The target is an Activator of Hsp90 ATPase homologue 1/2-like C-terminal domain-containing protein from the Bacteroidota/Chlorobiota group.

Target sequence: MSRSVSSSIEVSAHPFRALHAFVDLDMMRSWWRVERGLVQPRAGGVWALAWERTDAGFRYFESGIVKVYTPGAELVVDNVVYFNPEHPVFGPMRLRVLVRASDGGSVIHVTQDGYGDGAEWDWYYEAVRQAWPATLGLLKQWLEEHPE

Starting antibody Fv, numbered sequentially along each chain: VH: DVQLQESGPSLVKPSQTLSLTCSVTGDSITSRGWSWIRKFPGNRLEYMGYVTRDGSTAYNPSLKSRISITRDTSKNQYYLDLNSVTTEDTATYYCANLNGEYWGQGTLVTVSA VL: DIVLTQSPATLSVTPGNSVSLSCRASQSDDELFHWYQQKSHESPRLLIKFNNQLGSGIPSRFSGSGSGTDFTLSINSVETEDFGMYFCQQLRRDTATFGGGTKLEIK

Modelled complex:
């Protein structure tokens, strides 16, 4: 059983909108600062996101294949790989986003698993464990500032 | 500060409709989601269903044909209706907010001829 | 249908010792859990939300952990006020499911 990172946050958005934020590129440009990408929210669809444009290309890149998309409830992306120029390619991993109704609107629960062994994987696991809570905080702030 | 209180009959006959009220104070009923949970003899809990802050409902599939959860925002109350009860519906009924932070004290409803 | 199996059914402990209570789901795709305490003649009290976050006003001796199908409530240094029933609850798309409960009692 590989290691898993998980993080949860309650947002003031209907479940459909909360999950849609993970597949709509205009939204992801705003809350996640994605600069280029393609997402096809259906089984077998592409998940490809890129950040930080430079003269040499994009600095960070993440890709995978959508396994499940149930609007308002669940997104599963298989075969996730992450490119960081200062580190080896990380993957394959799985990303899962669950959304459930809550008092304030929705709870979003993100799980990322499939971490390998070794020092580079230990670094990546710790980086992501810290990053997901902060990233979900940005999404919460953006959704609350843009209720539509 | 948020307080919930169940009210309704303590005895209901088989085949009748069980109707309970949850009165909420300390918060607006439209600011949260609200649920009904029951505890059977023998300490088994069952989640019955909920209504969201925007008025959408979801019900336990085992109860779906018999259950209705509604609200009255002017009275700051929400309701449980459970149709066609049997002795197996004898339980202590709780109202609670959807996140489970605030609960009423519970009301025992006995279904008996 | 998801079945949540809590074990043990009864756990006897001397105050001051630490314990772990188990909740196992029948399927691995249900990863959002709460834990509740219910003392005799009281309403349930939310202890842990969203797997591992403390409920409001809950002492830090309580903690939640787990993933996949196996979830654990840990109580570090049990106090006499901790005796009672403990329930796990799994949040599902349209409803929720409770485990059968673990009774924590004084040894």
């Amino acid at each position: 059983m590989s290691r898993s990172v998980s993080s949860s946050i309650e947002v003031s958005a209907h479940p459909f909108r909360a999950l849609h934020a993970f597949v709509d590129l205009d939204m992801m440009r705003s809350w996640w600062r994605v600069e280029r990408g393609l997402v096809q929210p259906r089984a077998g669809g592409v998940w490809a996101l890129a950040w930080e444009r430079t003269d040499a290309g994009f600095r960070y890149f993440e890709s995978g294949i959508v396994k499940v998309y149930t609007p308002g409830a669940e997104l599963v992306v298989d075969n996730v790989v992450y490119f960081n120029p200062e580190h080896p390619v990380f993957g394959p991993m799985r990303l899962r986003v669950l959304v459930r109704a809550s008092d304030g609107g929705s709870v979003i629960h993100v799980t990322q698993d499939g971490y390998g062994d070794g020092a580079e994987w230990d670094w990546y696991y710790e980086a992501v464990r810290q990053a997901w809570p902060a990233t979900l905080g940005l999404l919460k702030q953006w959704l609350e500032e843009h209720p539509e | 500060d948020v307080q919930l209180q169940e009210s309704g009959p303590s005895l209901v006959k088989p085949s009748q409709t069980l109707s309970l009220t949850c009165s909420v104070t300390g918060d607006s009923i439209t600011s949260r989601g609200w649920s009904w949970i029951r505890k059977f003899p023998g300490n088994r809990l069952e989640y019955m269903g909920y209504v969201t802050r925007d008025g959408s409902t979801a019900y336990n599939p085992s109860l779906k044909s018999r259950i209705s959860i509604t609200r009255d925002t002017s009275k700051n109350q929400y309701y449980l209706d459970l149709n066609s009860v049997t002795t197996e519906d004898t339980a202590t009924y709780y109202c609670a907010n959807l996140n489970g932070e605030y609960w009423g004290q519970g009301t025992l409803v006995t279904v008996s001829a | 249908d998801i079945v949540l199996t809590q074990s043990p059914a009864t756990l006897s402990v001397t105050p001051g010792n630490s314990v772990s209570l188990s909740c196992r789901a029948s399927q691995s795709d249900d990863e959002l859990f709460h834990w509740y305490q219910q003392k005799s003649h009281e309403s349930p009290r939310l202890l842990i939300k969203f797997n591992n976050q403390l409920g409001s006003g809950i002492p830090s001796r309580f903690s939640g952990s787990g993933s996949g199908t196996d979830f654990t409530l840990s109580i570090n240094s049990v106090e006499t006020e901790d005796f009672g029933m403990y329930f796990c609850q799994q949040l599902r798309r349209d409803t929720a499911t409770f485990g059968g409960g673990t009774k924590l009692e004084i040894k």

All structures and changes in binding described here are computed, not measured.

The first variant combines heavy R32Y with light L32E. Heavy Arg32 forms a salt bridge with target Asp103, and light Leu32 rests against target His109. With these mutations installed, the binder is predicted to be far inferior. Light Glu32 pairs with target Arg100, but heavy Tyr32 touches Asp103 without a compensating charge, and the heavy chain releases target Ala101 and Gly104. The new ion pair apparently cannot repay these losses.

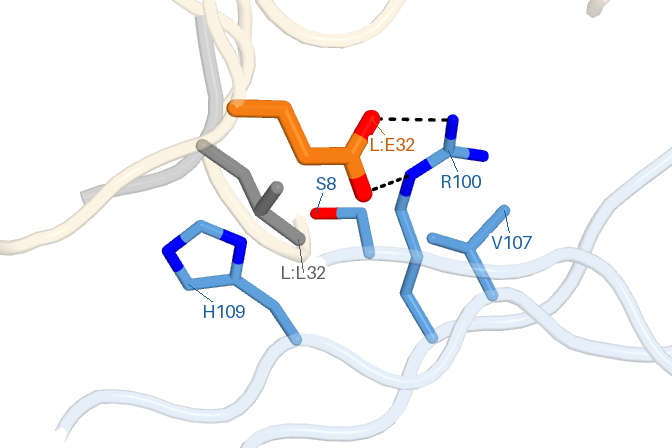
Light L32E beside target Arg100, Val107 and His109, with the old side chain gray, the new one orange and target residues blue. Dashes in these pictures mark polar contacts in a single prediction; the text follows the consensus of the predictions, so the two can differ.

Next come heavy R53W/L98V and light R92K/R93L. Heavy Arg53 hydrogen-bonds to the target's Gly104 backbone, and heavy Leu98 contacts target Ala101 and Ser102. Light Arg92 grazes target Arg100, while light Arg93 meets target Ala73. The modelled binder now engages the target much less readily. Trp53 lies against Gly104 and Gly105 without the hydrogen bond, the shorter Val98 misses Ala101, and heavy Gly33 loses its bond to Asp103. A looser hold on this target loop is the likely cost.

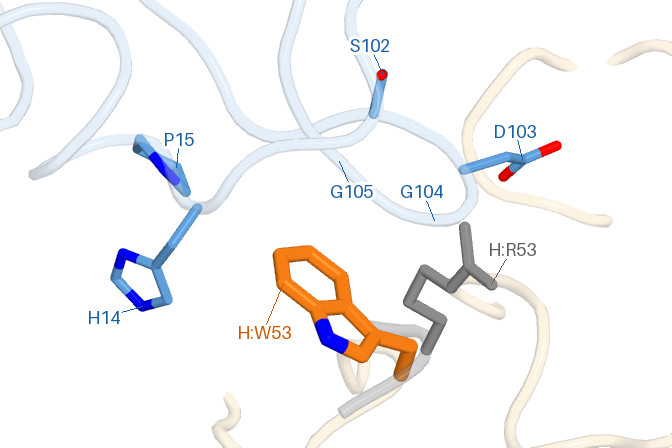
Heavy R53W beside target Asp103, Gly104 and Gly105.

Heavy N97F is then joined by light S28I/L32N. Heavy Asn97 hydrogen-bonds to target Asp103, light Ser28 skims target Arg96, and light Leu32 contacts His109. This variant is expected to show far weaker binding than the parent sequence. No reliable complex emerges, so its contacts are unknown, although phenylalanine cannot supply the hydrogen bond of an amide.

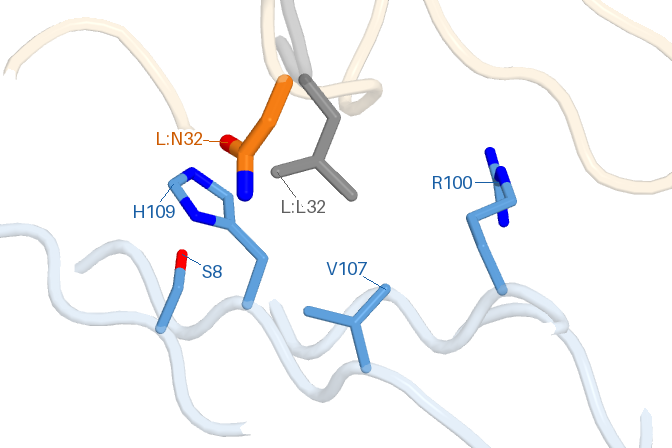
Light L32N overlaid on the parent complex near target Arg100, Val107 and His109.

In heavy N99M with light E31D/R92D, the first mutation replaces an asparagine bonded to target Glu10 and Asp103. Light Glu31 pairs with target Arg94 and Arg96 and bonds to target Thr111, while light Arg92 is peripheral. The computed affinity is lower than that of the parent sequence. Met99 keeps only the backbone bond to Asp103, and Asp31 keeps Arg96 but loses Arg94 and Thr111. Light Asp30 takes over Arg94 but approaches the like-charged target Asp113. The shorter acid at light 31 may lack the necessary reach.

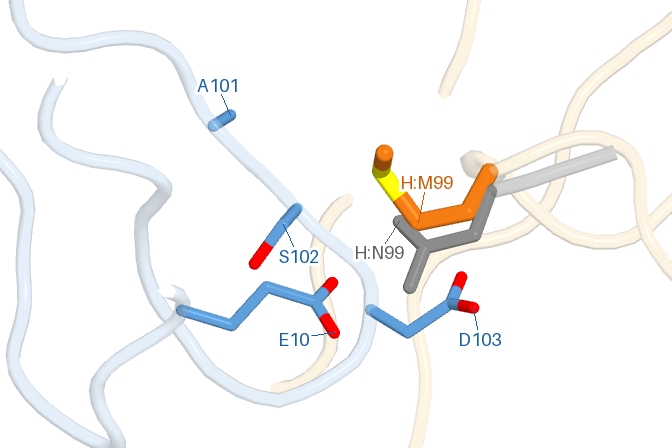
Heavy N99M beside target Glu10, Ser102 and Asp103.

The next variant carries heavy E101K and light D29P. Heavy Glu101 sits near the like-charged Asp103, and light Asp29 bonds through its backbone to Arg96. With both installed, the predicted binder is much poorer, and its position on the target is uncertain. The charge reversal looks helpful in principle, but proline restricts the backbone and may distort CDR-L1.

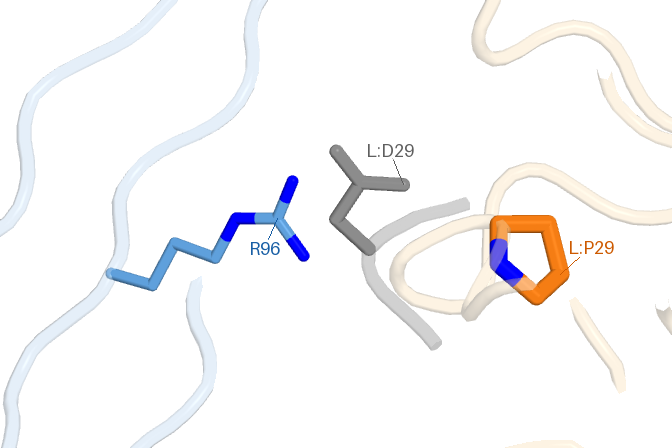
Light D29P overlaid on the parent complex near target Arg96.

Heavy T52L/L98F enlarges Thr52, which just reaches target Ala101, and Leu98, which lies against Ala101 and Ser102. The Fv is now predicted to bind far less readily. Leu52 meets Ala101 and Phe98 spreads across Ala101 to Asp103, but heavy Tyr50 and Asn97 lose their packing on that loop. The added bulk seems to displace neighboring contacts.

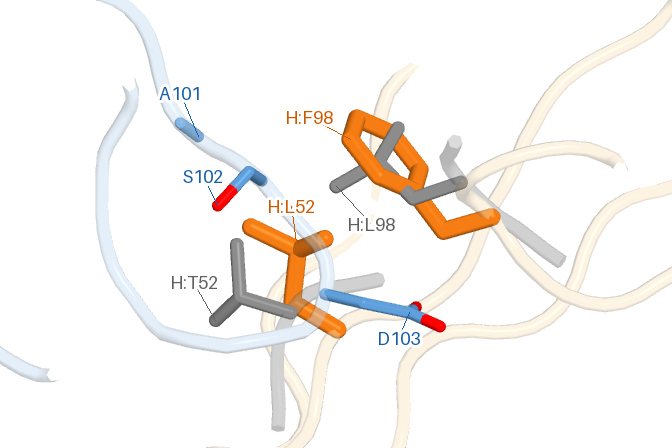
Heavy T52L/L98F beside target Ala101, Ser102 and Asp103.

Heavy R32K/R53K/N99V alters the salt bridge from Arg32 to Asp103, the bond from Arg53 to Gly104, and the bonds from Asn99 to Glu10 and Asp103. This variant is expected to bind more strongly, and it becomes the parent sequence. Lys32 touches Asp103 without a salt bridge, Lys53 preserves the Gly104 bond, and Val99 retains packing and a backbone bond to Asp103. Heavy Gly33 gains a backbone-to-backbone bond with Asp103, heavy Glu101 no longer sits close to that acid, and light Phe50 shifts from target Ser8 to Glu10. Better seating of the loop may outweigh the lost side-chain bonds, though no single mutation can be credited.

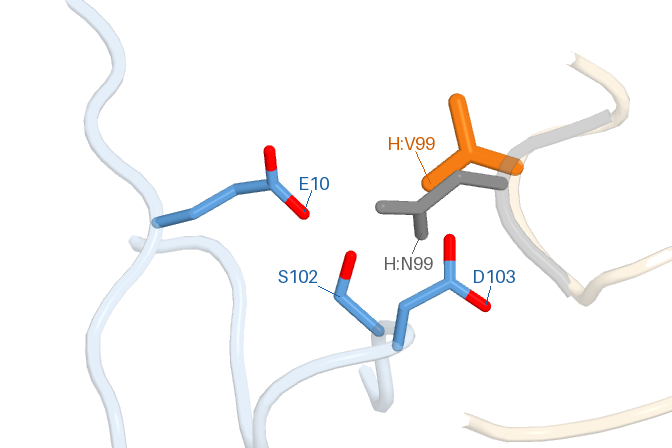
Heavy N99V beside target Glu10, Ser102 and Asp103.

Heavy K32G/L98F is next paired with light F50H. Heavy Lys32 and Leu98 contact Asp103 and Ser102, while light Phe50 covers target Glu10 and Val107. Compared with the parent sequence, the modelled affinity is much lower. No dependable pose is found. Removing a side chain beside Asp103 and making the aromatic contact more polar could both contribute.

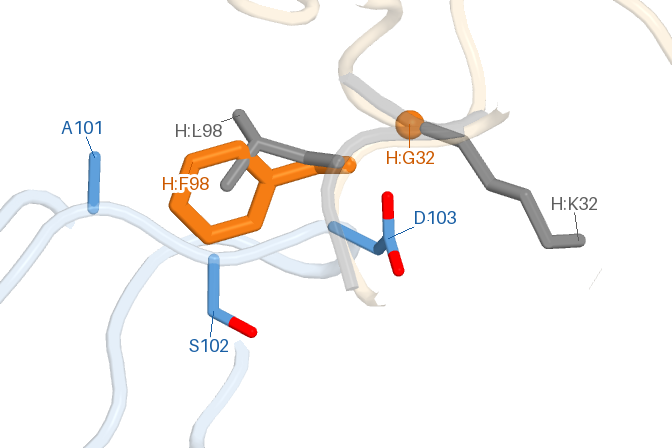
Heavy K32G/L98F overlaid on the parent complex near target Ala101, Ser102 and Asp103.

Heavy L98V with light D29E makes conservative changes to residues whose backbones bond to Asp103 and Arg96, respectively. With these installed, the binder is predicted to be inferior. Both backbone bonds survive, but Val98 no longer reaches Ser102. Since phenylalanine also appears only in poorer variants, leucine may be the best-fitting shape of the three at heavy 98.

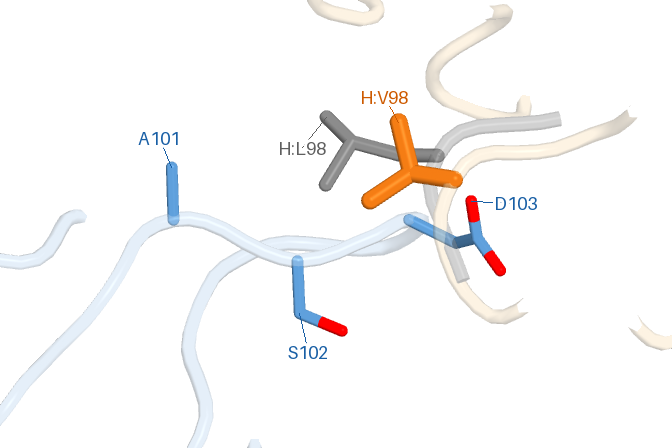
Heavy L98V beside target Ala101, Ser102 and Asp103.

Heavy S31T and light R92Q lie at the rim, where heavy Ser31 brushes Asp103 and Gly104 and light Arg92 brushes Arg100. The modelled binder now engages the target more readily, and both mutations are carried forward. The new residues remain peripheral, while heavy Leu98 gains contact with Asp103. Removing a positive charge near Arg100 may help, but the contacts offer little explanation.

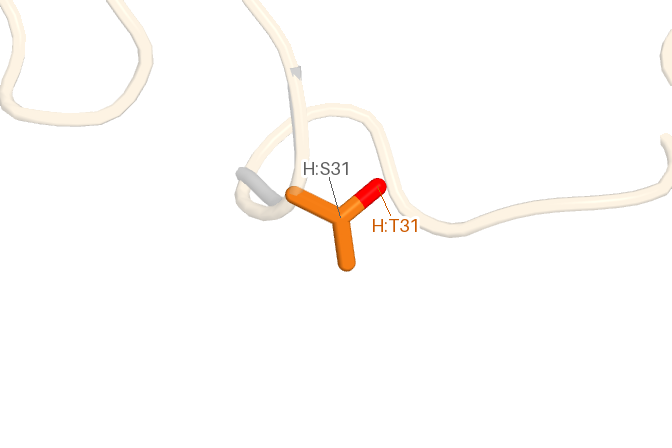
Heavy S31T, with no target residue close enough to be drawn.

The following variant combines heavy Y50K with light D30I/F50Q/N51D. Heavy Tyr50 contacts Ala101, and light Asp30 now forms a salt bridge with Arg100. Light Phe50 covers Glu10 and Val107, and light Asn51 skims His109. Binding is expected to be far weaker than for the parent sequence, and no convincing complex forms. Losing an ion pair along with the aromatic surfaces is a plausible cause.

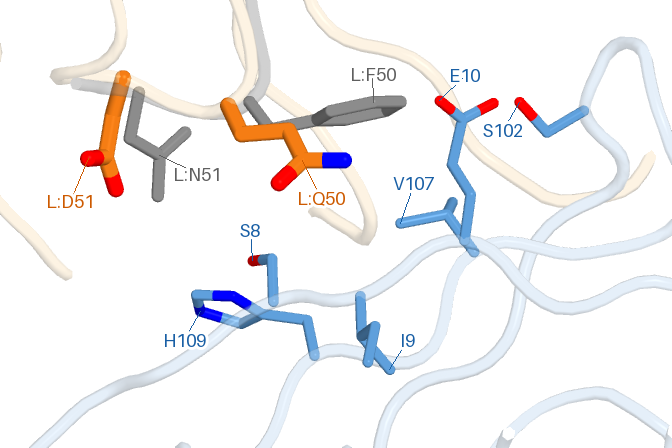
Light F50Q/N51D overlaid on the parent complex near target Glu10, Val107 and His109.

Light F50I/R93G replaces the ring over Glu10 and Val107 and removes an arginine that grazes target Thr70, Ala73 and Arg100. The computed affinity falls far below that of the parent sequence. Ile50 scarcely reaches Ser8 and Val107, Gly93 only brushes Arg100, and heavy Leu98 loses its packing on Asp103. Hydrophobicity alone seems insufficient at light 50, where a flat ring covers the target strands more fully.

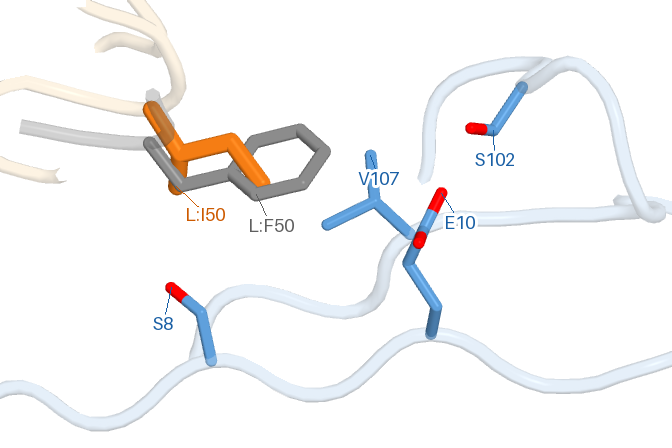
Light F50I beside target Ser8, Glu10 and Val107.

Heavy K53Y/V99I then accompanies light F50Y/R93D. Heavy Lys53 bonds to Gly104 and heavy Val99 to Asp103, while light Phe50 lies on the strands and light Arg93 at the rim. With these mutations installed, the predicted binder is far inferior. Light Tyr50 adds hydrogen bonds to Glu10 and Ser102, but Tyr53 loses the Gly104 bond, Ile99 loses its Asp103 bond, and heavy Gly33 loses its backbone pairing. Polar contacts gained elsewhere apparently do not replace these bonds to the loop.

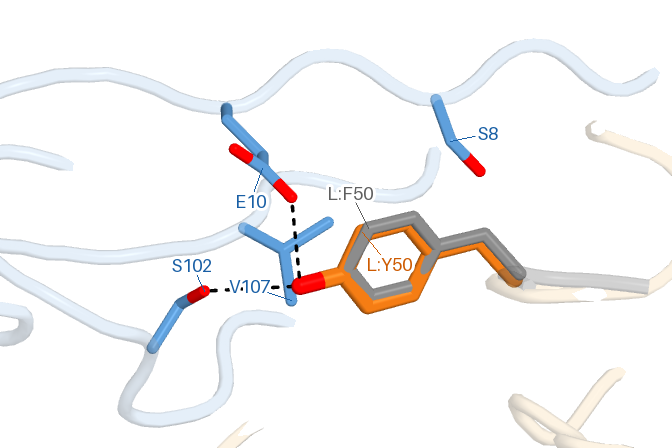
Light F50Y beside target Ser8, Glu10, Ser102 and Val107.

Heavy G33S/T52Y/N97F with light L91Y adds bulk at each position. Heavy Gly33 and Asn97 bond to Asp103, heavy Thr52 grazes Ala101, and light Leu91 has no stable contact. The Fv is now predicted to bind less readily. Ser33 bonds to the Ser102 backbone, Tyr52 reaches target His14, Pro15 and Gly105, and Tyr91 meets Arg100 and Ala101. However, Phe97 cannot hydrogen-bond to Asp103, and heavy Leu98 loses its packing on the loop. These central contacts may matter more than a broader interface.

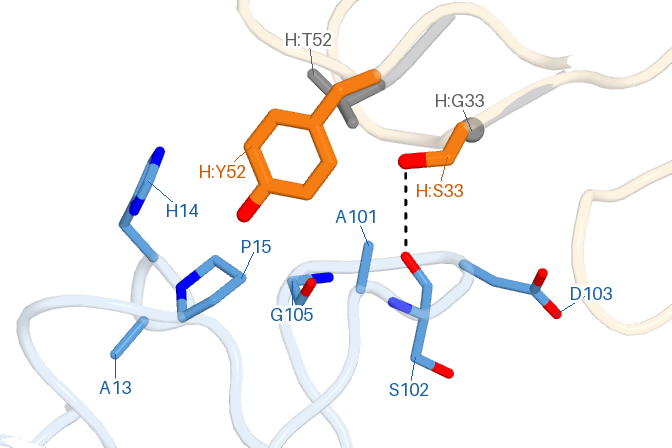
Heavy G33S/T52Y beside target His14, Pro15, Ser102, Asp103 and Gly105.

Heavy G33A is combined with light L32W/K49I/F50V. Heavy Gly33 pairs with the Asp103 backbone, light Leu32 and Phe50 rest on the target strands, and light framework residue Lys49 skims Glu10. This variant is expected to show much weaker binding than the parent sequence. Its pose is unresolved, but enlarging light 32 while shrinking light 50 could spoil the fit against His109 and Val107.

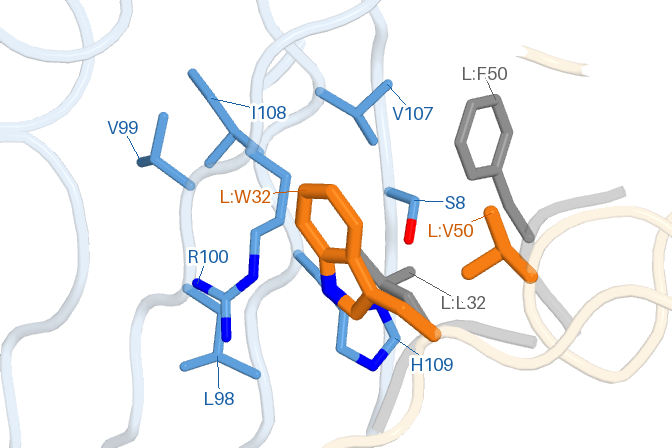
Light L32W/F50V beside target Ser8, Arg100, Val107 and His109.

Another variant carries heavy T31R and light D30E/L32H/R93F. Heavy Thr31 and light Arg93 are peripheral, light Asp30 pairs with Arg100, and light Leu32 contacts His109. The modelled affinity is far lower than that of the parent sequence. With no trustworthy pose, the cause is unclear, though light Leu32 is again among the residues replaced.

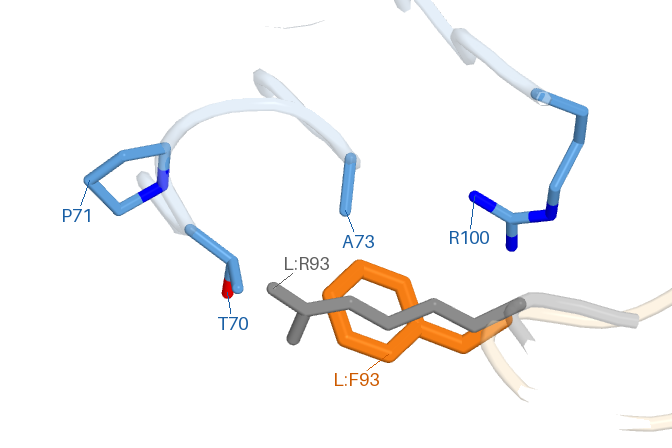
Light R93F overlaid on the parent complex near target Thr70, Ala73 and Arg100.

Heavy T31S/Y50R/S56E is joined by light N52D. Heavy Thr31 grazes the loop and heavy Tyr50 contacts Ala101, whereas heavy Ser56 and light Asn52 make no lasting contact. With these installed, the binder is predicted to be superior, and all are retained. Glu56 gains a hydrogen bond to target His14, Arg50 only brushes Ala101, the restored Ser31 stays peripheral, and Asp52 remains out of contact. The His14 bond is a plausible contributor, though it is not tested alone.

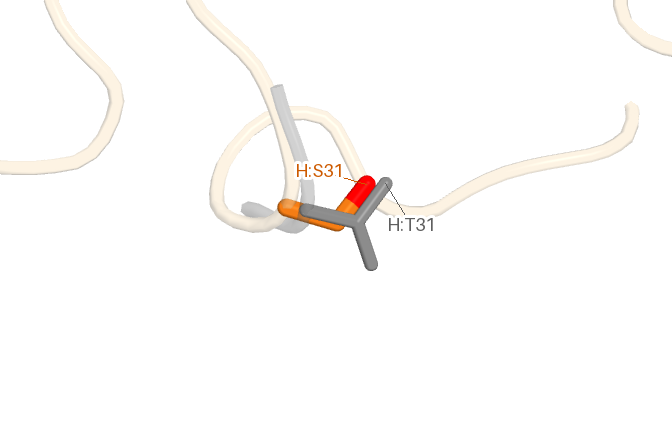
Heavy T31S, which has no target residue near enough to be shown.

This variant is the best overall, with a confidently modelled interface and far stronger predicted binding than the starting Fv. It carries heavy R32K/Y50R/R53K/S56E/N99V and light N52D/R92Q.

Final sequence: VH: DVQLQESGPSLVKPSQTLSLTCSVTGDSITSKGWSWIRKFPGNRLEYMGRVTKDGETAYNPSLKSRISITRDTSKNQYYLDLNSVTTEDTATYYCANLVGEYWGQGTLVTVSA VL: DIVLTQSPATLSVTPGNSVSLSCRASQSDDELFHWYQQKSHESPRLLIKFNDQLGSGIPSRFSGSGSGTDFTLSINSVETEDFGMYFCQQLQRDTATFGGGTKLEIK

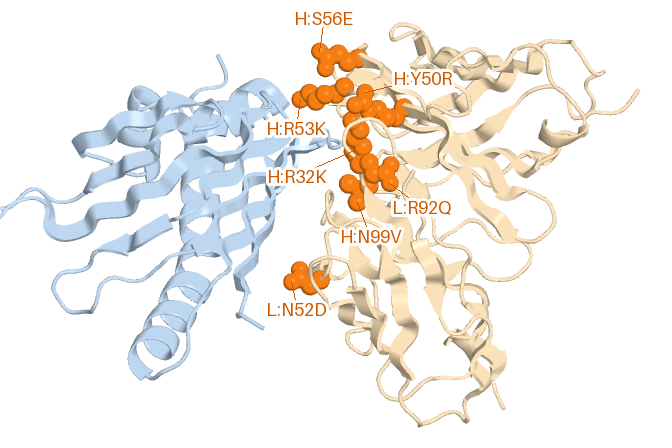
The final complex, with the target pale blue, the binder pale orange and side chains that differ from the start as orange spheres.

The predictions favor a heavy chain that closely surrounds the target loop at Ser102, Asp103 and Gly104. Heavy Gly33, Leu98 and Val99 supply backbone hydrogen bonds to Asp103, the Asn97 amide adds its own, and Lys32 lies alongside. A long, basic side chain at heavy 53 bonds to Gly104, and glutamate at heavy 56 reaches target His14.

On the light chain, they favor the acidic run of Asp29, Asp30 and Glu31 facing target Arg94, Arg96 and Arg100. They also favor leucine at 32 against target His109, phenylalanine at 50 across target Ser8, Glu10 and Val107, and arginine at 93 beside target Ala73.

Because mutations are always tested in groups, these preferences remain inferences. The computed results argue against replacing light Leu32, light Phe50 or heavy Leu98, placing aromatic rings at heavy 53 or 97, and adding contacts at the expense of the hold on Asp103.